Interviewer: What is the target, and where is its site?

Designer: It is an RNA pyrophosphohydrolase, or possibly one domain of it. The site spans a helix, the loop after it, and neighbouring strands and loops.

Interviewer: The target sequence is: MKPDAHKVLIYATWREQLLVFDEPDFPEIDLQVPGGTMEPGESPEAAALREFVEETGLAPPATLLPLATQDYHFTKDGRQICHRRHYFHAPLAGEQRKTWFNLEMTPDGGGSPIRFRFFWLALDEASCRLGYGMADSLGLLQAQGISPSP

The starting design, a 68-residue minibinder with two helices, is: RRYKLTKKEKIELLEKKMKNFIKQIKAFLKLLEEAKGNTKKREELLEDFEDFVEYKIEQFEEMIEQLD

Predicted starting complex, target first:
């Protein structure tokens, strides 16, 4: 009913591909899209902009469109957890690198910084490979005819 | 449009990203120290660091061009 946290997730698209990332030092971690936890008092749109810039290291996108809000349920340590996920579409313009690296400097648990490796996947491939339910709203991009190209 | 930043806000964002870049450089140095004695891992980290720095400079140049 009331979510335990609000999360933002960003489907950034370029040349009909989706921006995803993995963690080269932790191959057991599934593929993800940029996102994170909303701060207290922060709108979903503000959180999406902040998390996108912080995680990817890219400039703020010129366009950020709300796409969907969906609850994501999972079990952690025997407890049922509900995250309310706010999905956004960010069509990117201009020339983008095929792959790049950024650092997560405040990993949970305090350890060493974590390397995030960013790259692009076709939407159908991303739909199969994304973990943690992060592909759940991709169908809305495809079904509505939203072009990933600017 | 979702956000239209003023010139002042763009400068503040640039300053924040530059300060964060310095922290990221320090974090890279920590990773290199932790990989002491592992030549292959250190080469990977240095290649990633070089790419990281090049891309950050490109992003800073883009942000500076957007001032005005």
């Amino acid at each position: 009913m009331k979510p335990d946290a609000h999360k933002v997730l960003i489907y950034a698209t370029w040349r009909e591909q989706l921006l995803v990332f993995d963690e080269p030092d932790f191959p057991e971690i599934d593929l993800q899209v940029p996102g994170g936890t909303m701060e207290p008092g922060e709108s979903p749109e503000a959180a999406a902009l902040r998390e996108f810039v912080e995680e990817t290291g890219l400039a703020p996108p010129a366009t950020l469109l709300p796409l969907a809000t969906q609850d994501y349920h999972f079990t952690k340590d025997g407890r049922q957890i509900c995250h309310r996920r706010h999905y956004f579409h960010a069509p990117l313009a201009g020339e983008q690198r095929k792959t790049w690296f950024n650092l997560e400097m405040t990993p949970d648990g305090g350890g060493s910084p974590i390397r995030f490796r960013f790259f692009w996947l076709a939407l159908d491939e991303a739909s199969c490979r994304l973990g943690y339910g992060m592909a759940d709203s991709l169908g809305l991009l495809q079904a509505q005819g939203i072009s990933p190209s600017p | 449009r979702r956000y239209k930043l003023t010139k002042k806000e763009k400068i503040e964002l640039l300053e924040k990203k530059m300060k964060n870049f310095i922290k990221q450089i320090k974090a890279f140095l920590k990773l290199l120290e932790e990989a002491k004695g592992n030549t292959k891992k250190r080469e990977e980290l240095l290649e990633d660091f070089e790419d990281f720095v090049e891309y950050k400079i490109e992003q800073f140049e883009e942000m500076i061009e957007q001032l005005d």

How are its variants judged?

Designer: All structures and outcomes are computed, not measured, and come from comparing modelled interfaces. Each variant is set against the template, the best binder so far. Initially that is the starting design, which the model cannot place reliably on the target.

Interviewer: What comes of p.Arg2Ala in the binder's opening loop, with p.Lys23Val in helix 1?

Designer: Predicted binding is weaker, so neither is kept. Both remove a positive charge, but with neither design settling on the target, contacts offer no explanation.

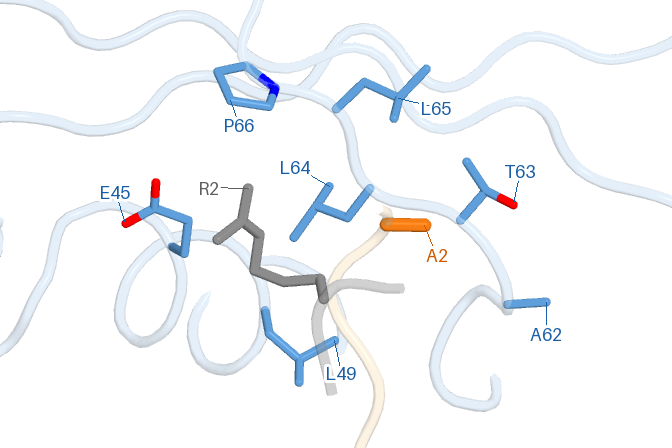
The p.Arg2Ala site, with the old side chain gray, the new one orange, and target residues including Glu45, Leu49 and Leu64 blue. Here and below, any dashes link polar atoms that lie close in one sampled model; the text goes by what most predictions agree on, which may be fewer bonds.

Interviewer: And p.Leu13Lys, in helix 1?

Designer: It is predicted to be advantageous and becomes the template. The binder now has a defined placement, although its Lys13 makes no consistent target contact. Replacing a hydrophobic side chain with a charged one may disfavor competing arrangements, but that is conjecture.

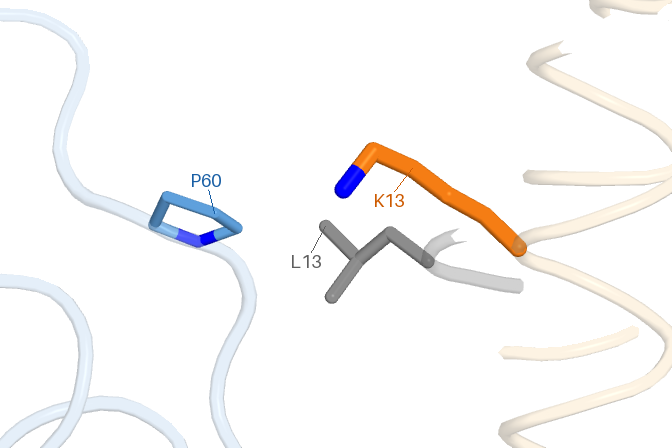
The p.Leu13Lys mutation with target Pro60.

Interviewer: What about p.Gln24Asn in helix 1 with p.Phe49Val in helix 2?

Designer: That variant is far less likely to bind, by the model. Binder Gln24 hydrogen-bonds to target Asn102 and rests against target Met105, and the shorter asparagine may not reach. Binder Phe49 has no regular target partner but could support the fold, so either mutation might be responsible.

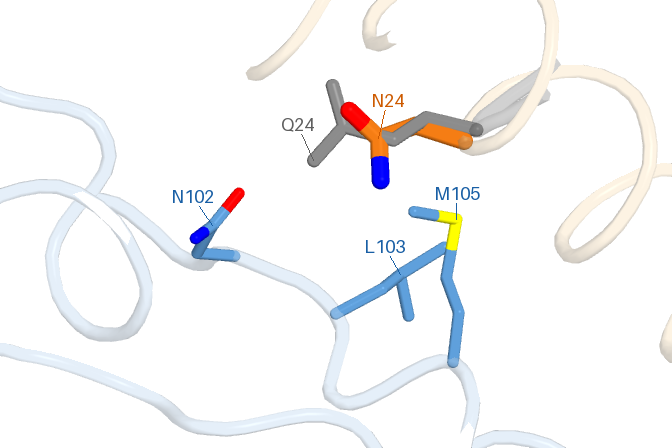
The p.Gln24Asn mutation with target Asn102, Leu103 and Met105.

Interviewer: How do p.Glu34Leu in helix 1 and p.Glu54Tyr in helix 2 fare?

Designer: Together they are predicted to be very damaging. Binder Glu34 hydrogen-bonds to target Ser112, which a leucine side chain cannot do. Binder Glu54 only grazes target Arg97, though its negative charge may suit that neighbour. The two effects cannot be separated.

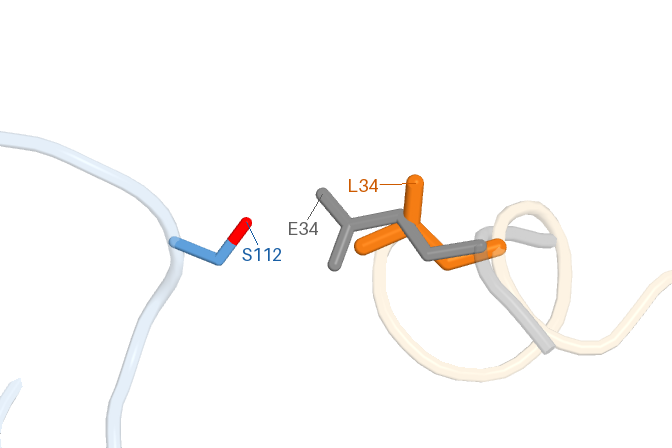
The p.Glu34Leu mutation with target Ser112.

Interviewer: What does p.Gln24Lys do alone?

Designer: Predicted binding is much weaker, and the binder loses its defined placement. The neutral amide that meets target Asn102 and Met105 gives way to a longer, charged side chain, which this particular template apparently cannot accommodate.

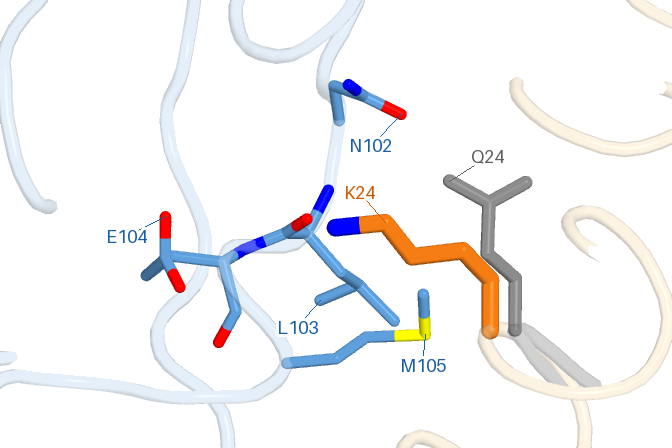
The p.Gln24Lys mutation with target residues Asn102 through Met105.

Interviewer: And two serines in helix 1, p.Asn20Ser and p.Ala27Ser?

Designer: The model makes this variant far less likely to bind. Binder Asn20 only brushes target Met105, whereas binder Ala27 nestles against target Met105 and Pro113. A hydroxyl may suit that nonpolar patch poorly, and serine favors helices less than alanine, but neither mutation is isolated.

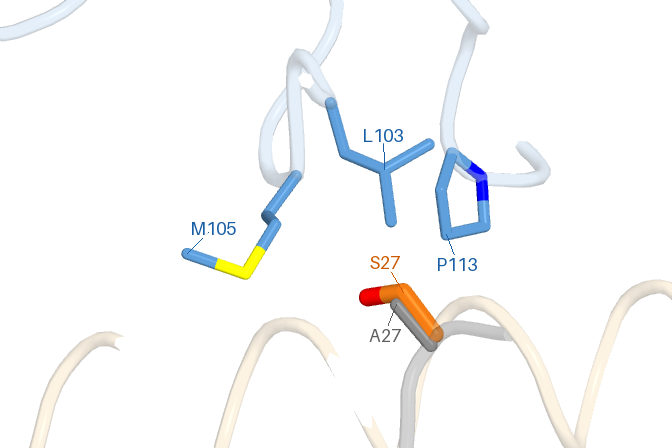
The p.Ala27Ser mutation with target Leu103, Met105 and Pro113.

Interviewer: What follows from p.Lys23His in helix 1 plus p.Asp48Thr in helix 2?

Designer: The pair is predicted to be severely damaging. Binder Lys23 lies against target Met105, while binder Asp48 touches target Phe101 and forms a salt bridge with target Arg115. Threonine cannot supply that charge, a plausible cause, though the histidine may contribute.

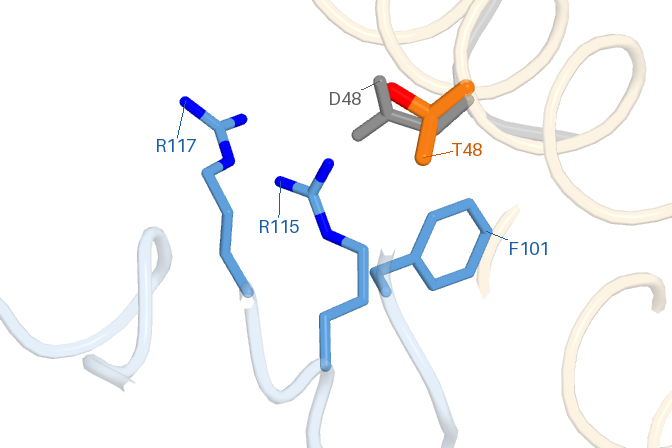
The p.Asp48Thr mutation with target Phe101, Arg115 and Arg117.

Interviewer: What about p.Glu54Lys and p.Lys56Ile, both in helix 2?

Designer: Predicted binding is far weaker. The original residues make only glancing contacts, binder Glu54 with target Arg97 and binder Lys56 with target Gly57 and Asn102. These hardly explain so large a loss, though reversing a charge near an arginine could introduce repulsion.

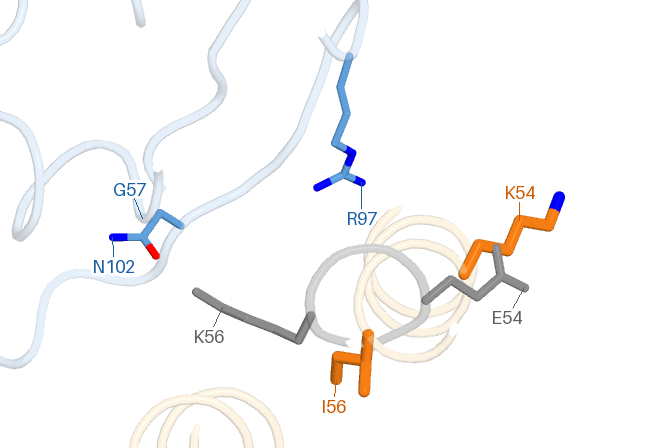
The p.Lys56Ile and p.Glu54Lys mutations with target Gly57, Arg97 and Asn102.

Interviewer: And p.Gln59Thr, further along that helix?

Designer: On its own it is predicted to be very damaging. Binder Gln59 hydrogen-bonds to the backbone of target Gly57. Threonine, short and branched near the backbone, probably cannot span that gap and is less comfortable in a helix.

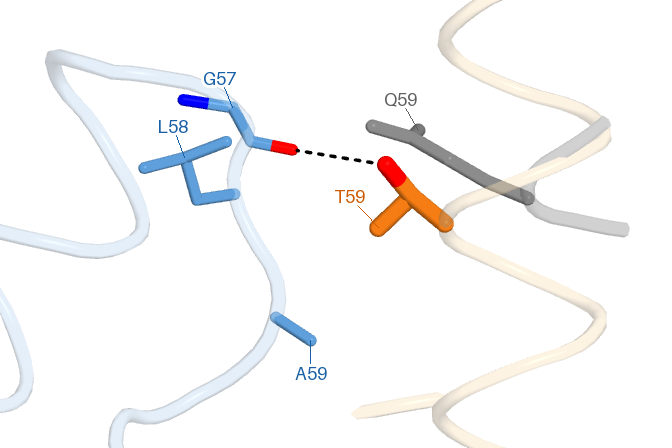
The p.Gln59Thr mutation with target Gly57, Leu58 and Ala59.

Interviewer: How does p.Asp48Glu fare?

Designer: Predicted binding is stronger, and the mutation joins p.Leu13Lys in the template. Glutamate keeps the contact with target Phe101 and the salt bridge to target Arg115, and now also packs against that arginine, presumably thanks to its extra methylene. Elsewhere, binder Asp51 gains a salt bridge to target Arg97, and binder Lys56 a hydrogen bond to the target's Gly57 backbone.

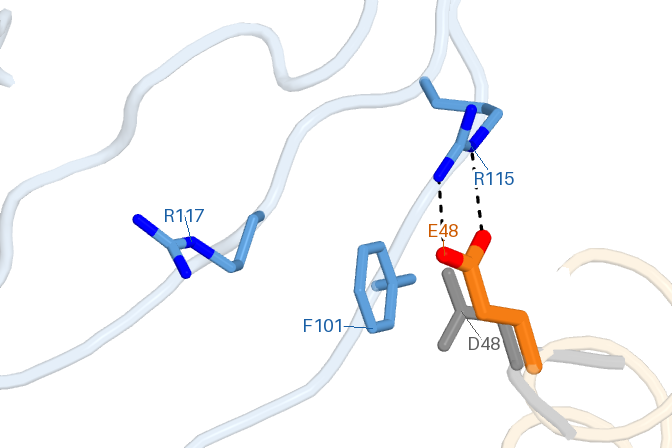
The p.Asp48Glu mutation with target Phe101, Arg115 and Arg117.

Interviewer: What about p.Leu31Val in helix 1 with p.Leu45Ala in helix 2?

Designer: By the model, binding becomes much less likely. Both binder leucines lean on target Arg115, and Leu31 also meets target Pro113. Shrinking them together probably leaves this patch loosely packed.

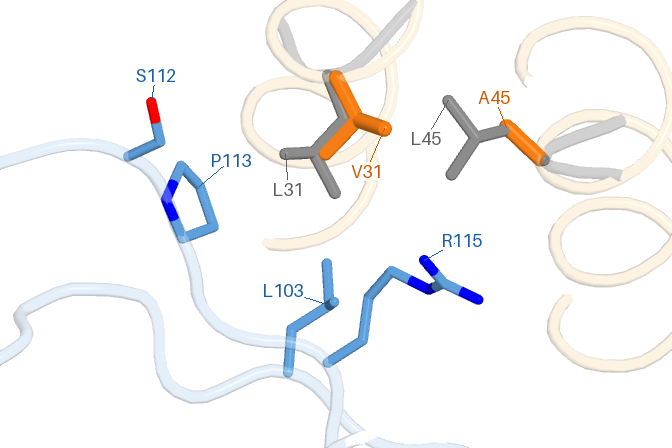
The p.Leu31Val and p.Leu45Ala mutations with target Leu103, Pro113 and Arg115.

Interviewer: And p.Lys17Phe in helix 1 with p.Lys56Gln?

Designer: This variant is more likely to bind, by the model, and both mutations carry forward. Where binder Lys17 merely skims target Gly57, phenylalanine covers target Val53, Gly57, Leu58 and Ala59, a largely nonpolar surface suited to a ring. Binder Gln56 retains the backbone bond to target Gly57. Binder Gln24 switches its hydrogen bond from target Asn102 to the target's Leu103 backbone, while binder Gln59 loses its bond to Gly57. The ring is a tempting explanation, but the pair shares the credit.

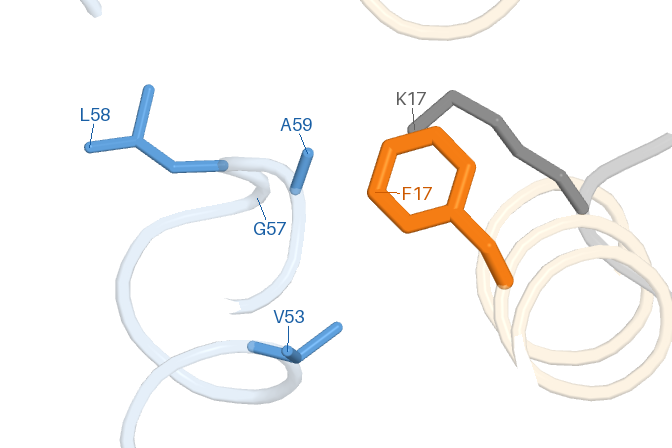
The p.Lys17Phe mutation with target Val53, Gly57, Leu58 and Ala59.

Interviewer: What happens with p.Leu31Tyr and p.Glu48Gln?

Designer: They are predicted to be highly damaging. Glutamine preserves the shape of binder Glu48 but removes the charge that pairs with target Arg115. Tyrosine adds bulk where binder Leu31 meets target Leu103 and Pro113. The lost salt bridge is a reasonable suspect, though not an isolated one.

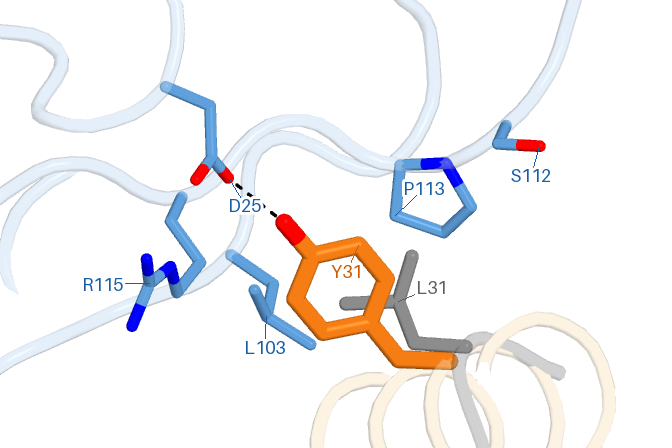
The p.Leu31Tyr mutation with target Leu103, Pro113 and Arg115.

Interviewer: And the combination of p.Gln24Asn, p.Leu31Asp and p.Glu48Asp?

Designer: It gives much weaker predicted binding. Shortening binder Gln24 may break its bond to the target's Leu103 backbone, and binder Asp31 puts a charge against a nonpolar patch. Position 48 also reverts to the less favored, shorter acid. Any of these could matter.

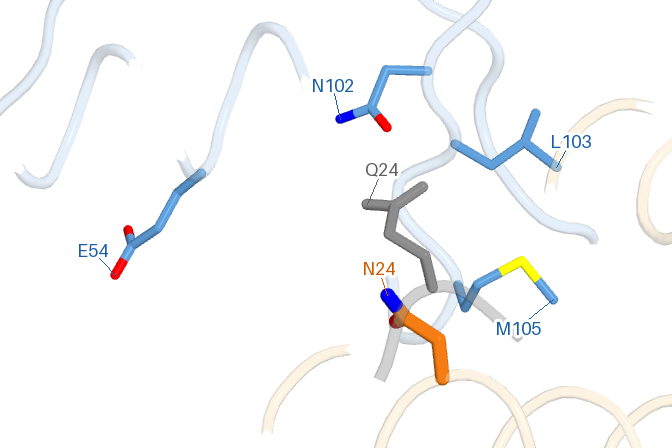
The p.Gln24Asn mutation with target Glu54, Asn102, Leu103 and Met105.

Interviewer: What about p.Gln24Lys together with p.Tyr55Phe in helix 2?

Designer: The pair is predicted to be advantageous and enters the template. Binder Lys24 hydrogen-bonds to target Asn102 and the target's Glu54 backbone, replacing the bond to target Leu103. Binder Phe55 keeps the tyrosine's contacts with target Leu58, Arg97 and Trp100 and, lacking the hydroxyl, adds Gly57. Since the same lysine is very damaging in the earlier prediction, its effect seems to depend on context, whether Phe55 or the intervening mutations.

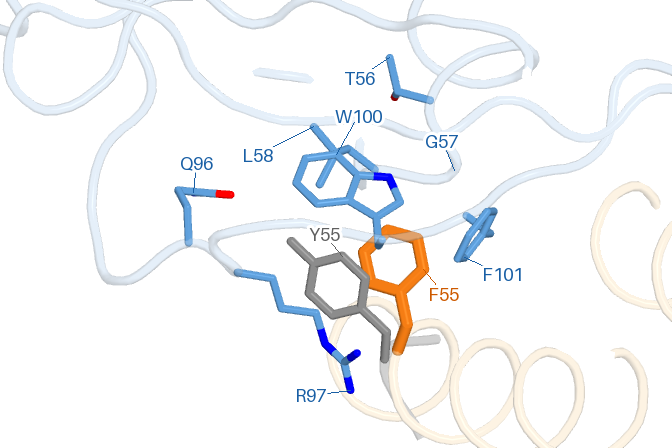
The p.Tyr55Phe mutation with target Gly57, Leu58, Arg97 and Trp100.

Interviewer: How do p.Tyr3Ile, in the opening loop, and p.Lys13Met fare?

Designer: Predicted binding is stronger, and both are kept. Binder Met13 retains the lysine's contact with target Pro60 and adds target Leu49, as suits a flexible nonpolar chain. Binder Glu62 also gains contact with target Ala59. Neither residue at binder position 3 touches the target consistently in this comparison, which points toward the methionine without proving it responsible.

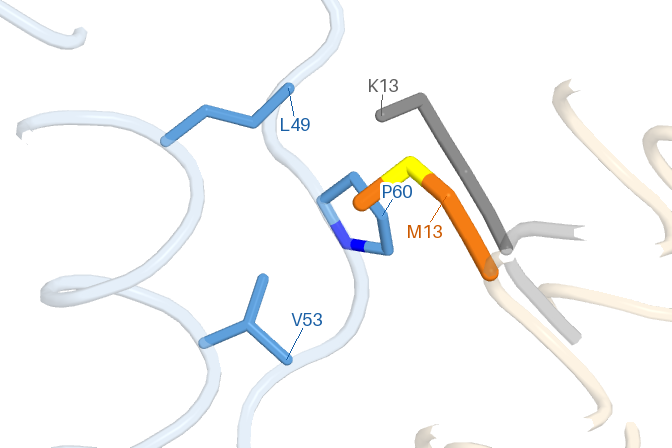
The p.Lys13Met mutation with target Leu49, Val53 and Pro60.

Interviewer: And p.Phe28Tyr in helix 1, with p.Glu44Met and p.Val53Ile in helix 2?

Designer: The model finds this variant more likely to bind, so it becomes the template. Binder Tyr28 sits on target Leu103 as the phenylalanine does, binder Met44 trades a salt bridge with target Arg115 for packing against it, and binder position 53 still lacks a steady partner. Binder Lys41 loses a salt bridge to target Asp25 but also escapes the like charge of target Arg115. These mixed changes single out no cause.

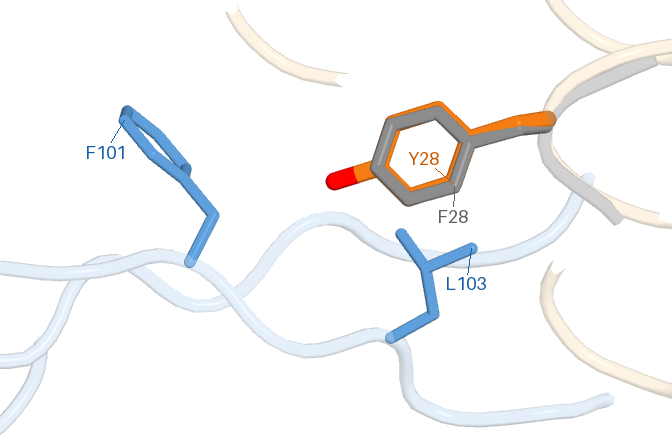
The p.Phe28Tyr mutation with target Phe101 and Leu103.

Interviewer: What about p.Leu31Tyr with p.Glu62Asp in helix 2?

Designer: They are predicted to be tolerated, with essentially no change, so the template stands. Binder Tyr31 keeps the leucine's contact with target Arg115, adds target Leu103 and hydrogen-bonds to the target's Pro113 backbone. Binder Asp62 still meets target Ala59. Losses elsewhere may offset the gains, including the bond from binder Gln66 to the target's Pro60 backbone. Tolerance of tyrosine here casts more suspicion on p.Glu48Gln in the earlier pairing, although the templates differ.

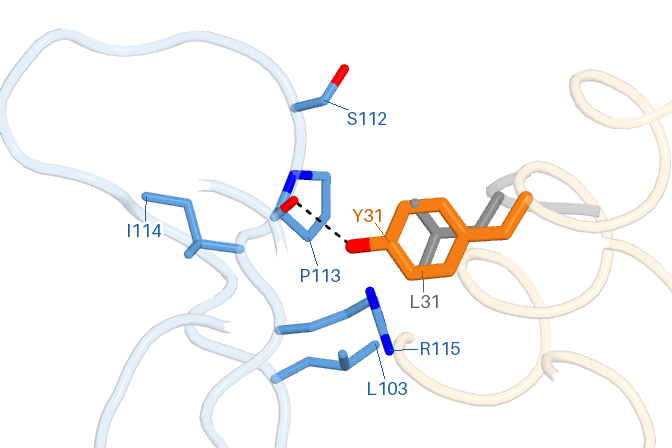
The p.Leu31Tyr mutation with target Leu103 and Ser112 through Arg115.

Interviewer: Which design is best overall?

Designer: The template carrying p.Tyr3Ile, p.Leu13Met, p.Lys17Phe, p.Gln24Lys, p.Phe28Tyr, p.Glu44Met, p.Asp48Glu, p.Val53Ile, p.Tyr55Phe and p.Lys56Gln. Its predicted binding is far stronger than the starting design's, and its interface is modelled with confidence.

Its sequence is: RRIKLTKKEKIEMLEKFMKNFIKKIKAYLKLLEEAKGNTKKREMLLEEFEDFIEFQIEQFEEMIEQLD

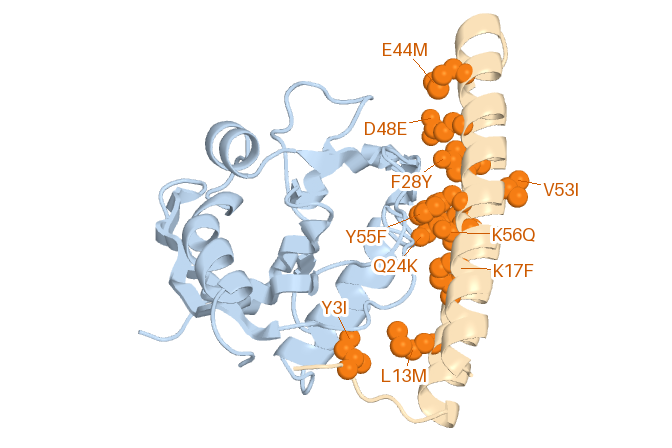
The whole final complex, with the target pale blue, the binder pale orange, and side chains that differ from the start as orange spheres.

Interviewer: So what does this target want from a binder?

Designer: The predictions favor nonpolar cover for the target's helix and following loop. Binder Met13 lies on target Leu49 and Pro60, binder Phe17 on target Val53 and Gly57, and binder Phe55 against target Leu58 and Trp100. In the final model, binder Ile3 also reaches Leu49. Binder Ala27, Tyr28 and Leu31 offer small, aromatic and bulky side chains to target Met105, Leu103 and Arg115, respectively.

They also favor acids facing the target's arginines, with binder Glu48 at Arg115 and binder Asp51 and Glu58 at Arg97. Long polar side chains at binder positions 24, 56, 59 and 66 reach the target's backbone.

The clearest thing to avoid is threonine at binder position 59, and lysine at 24 is favored only in some surroundings. With less certainty, because those mutations come in combinations, the predictions argue against neutralizing position 48, shortening 24, shrinking the leucines at 31 and 45, or making 27 polar.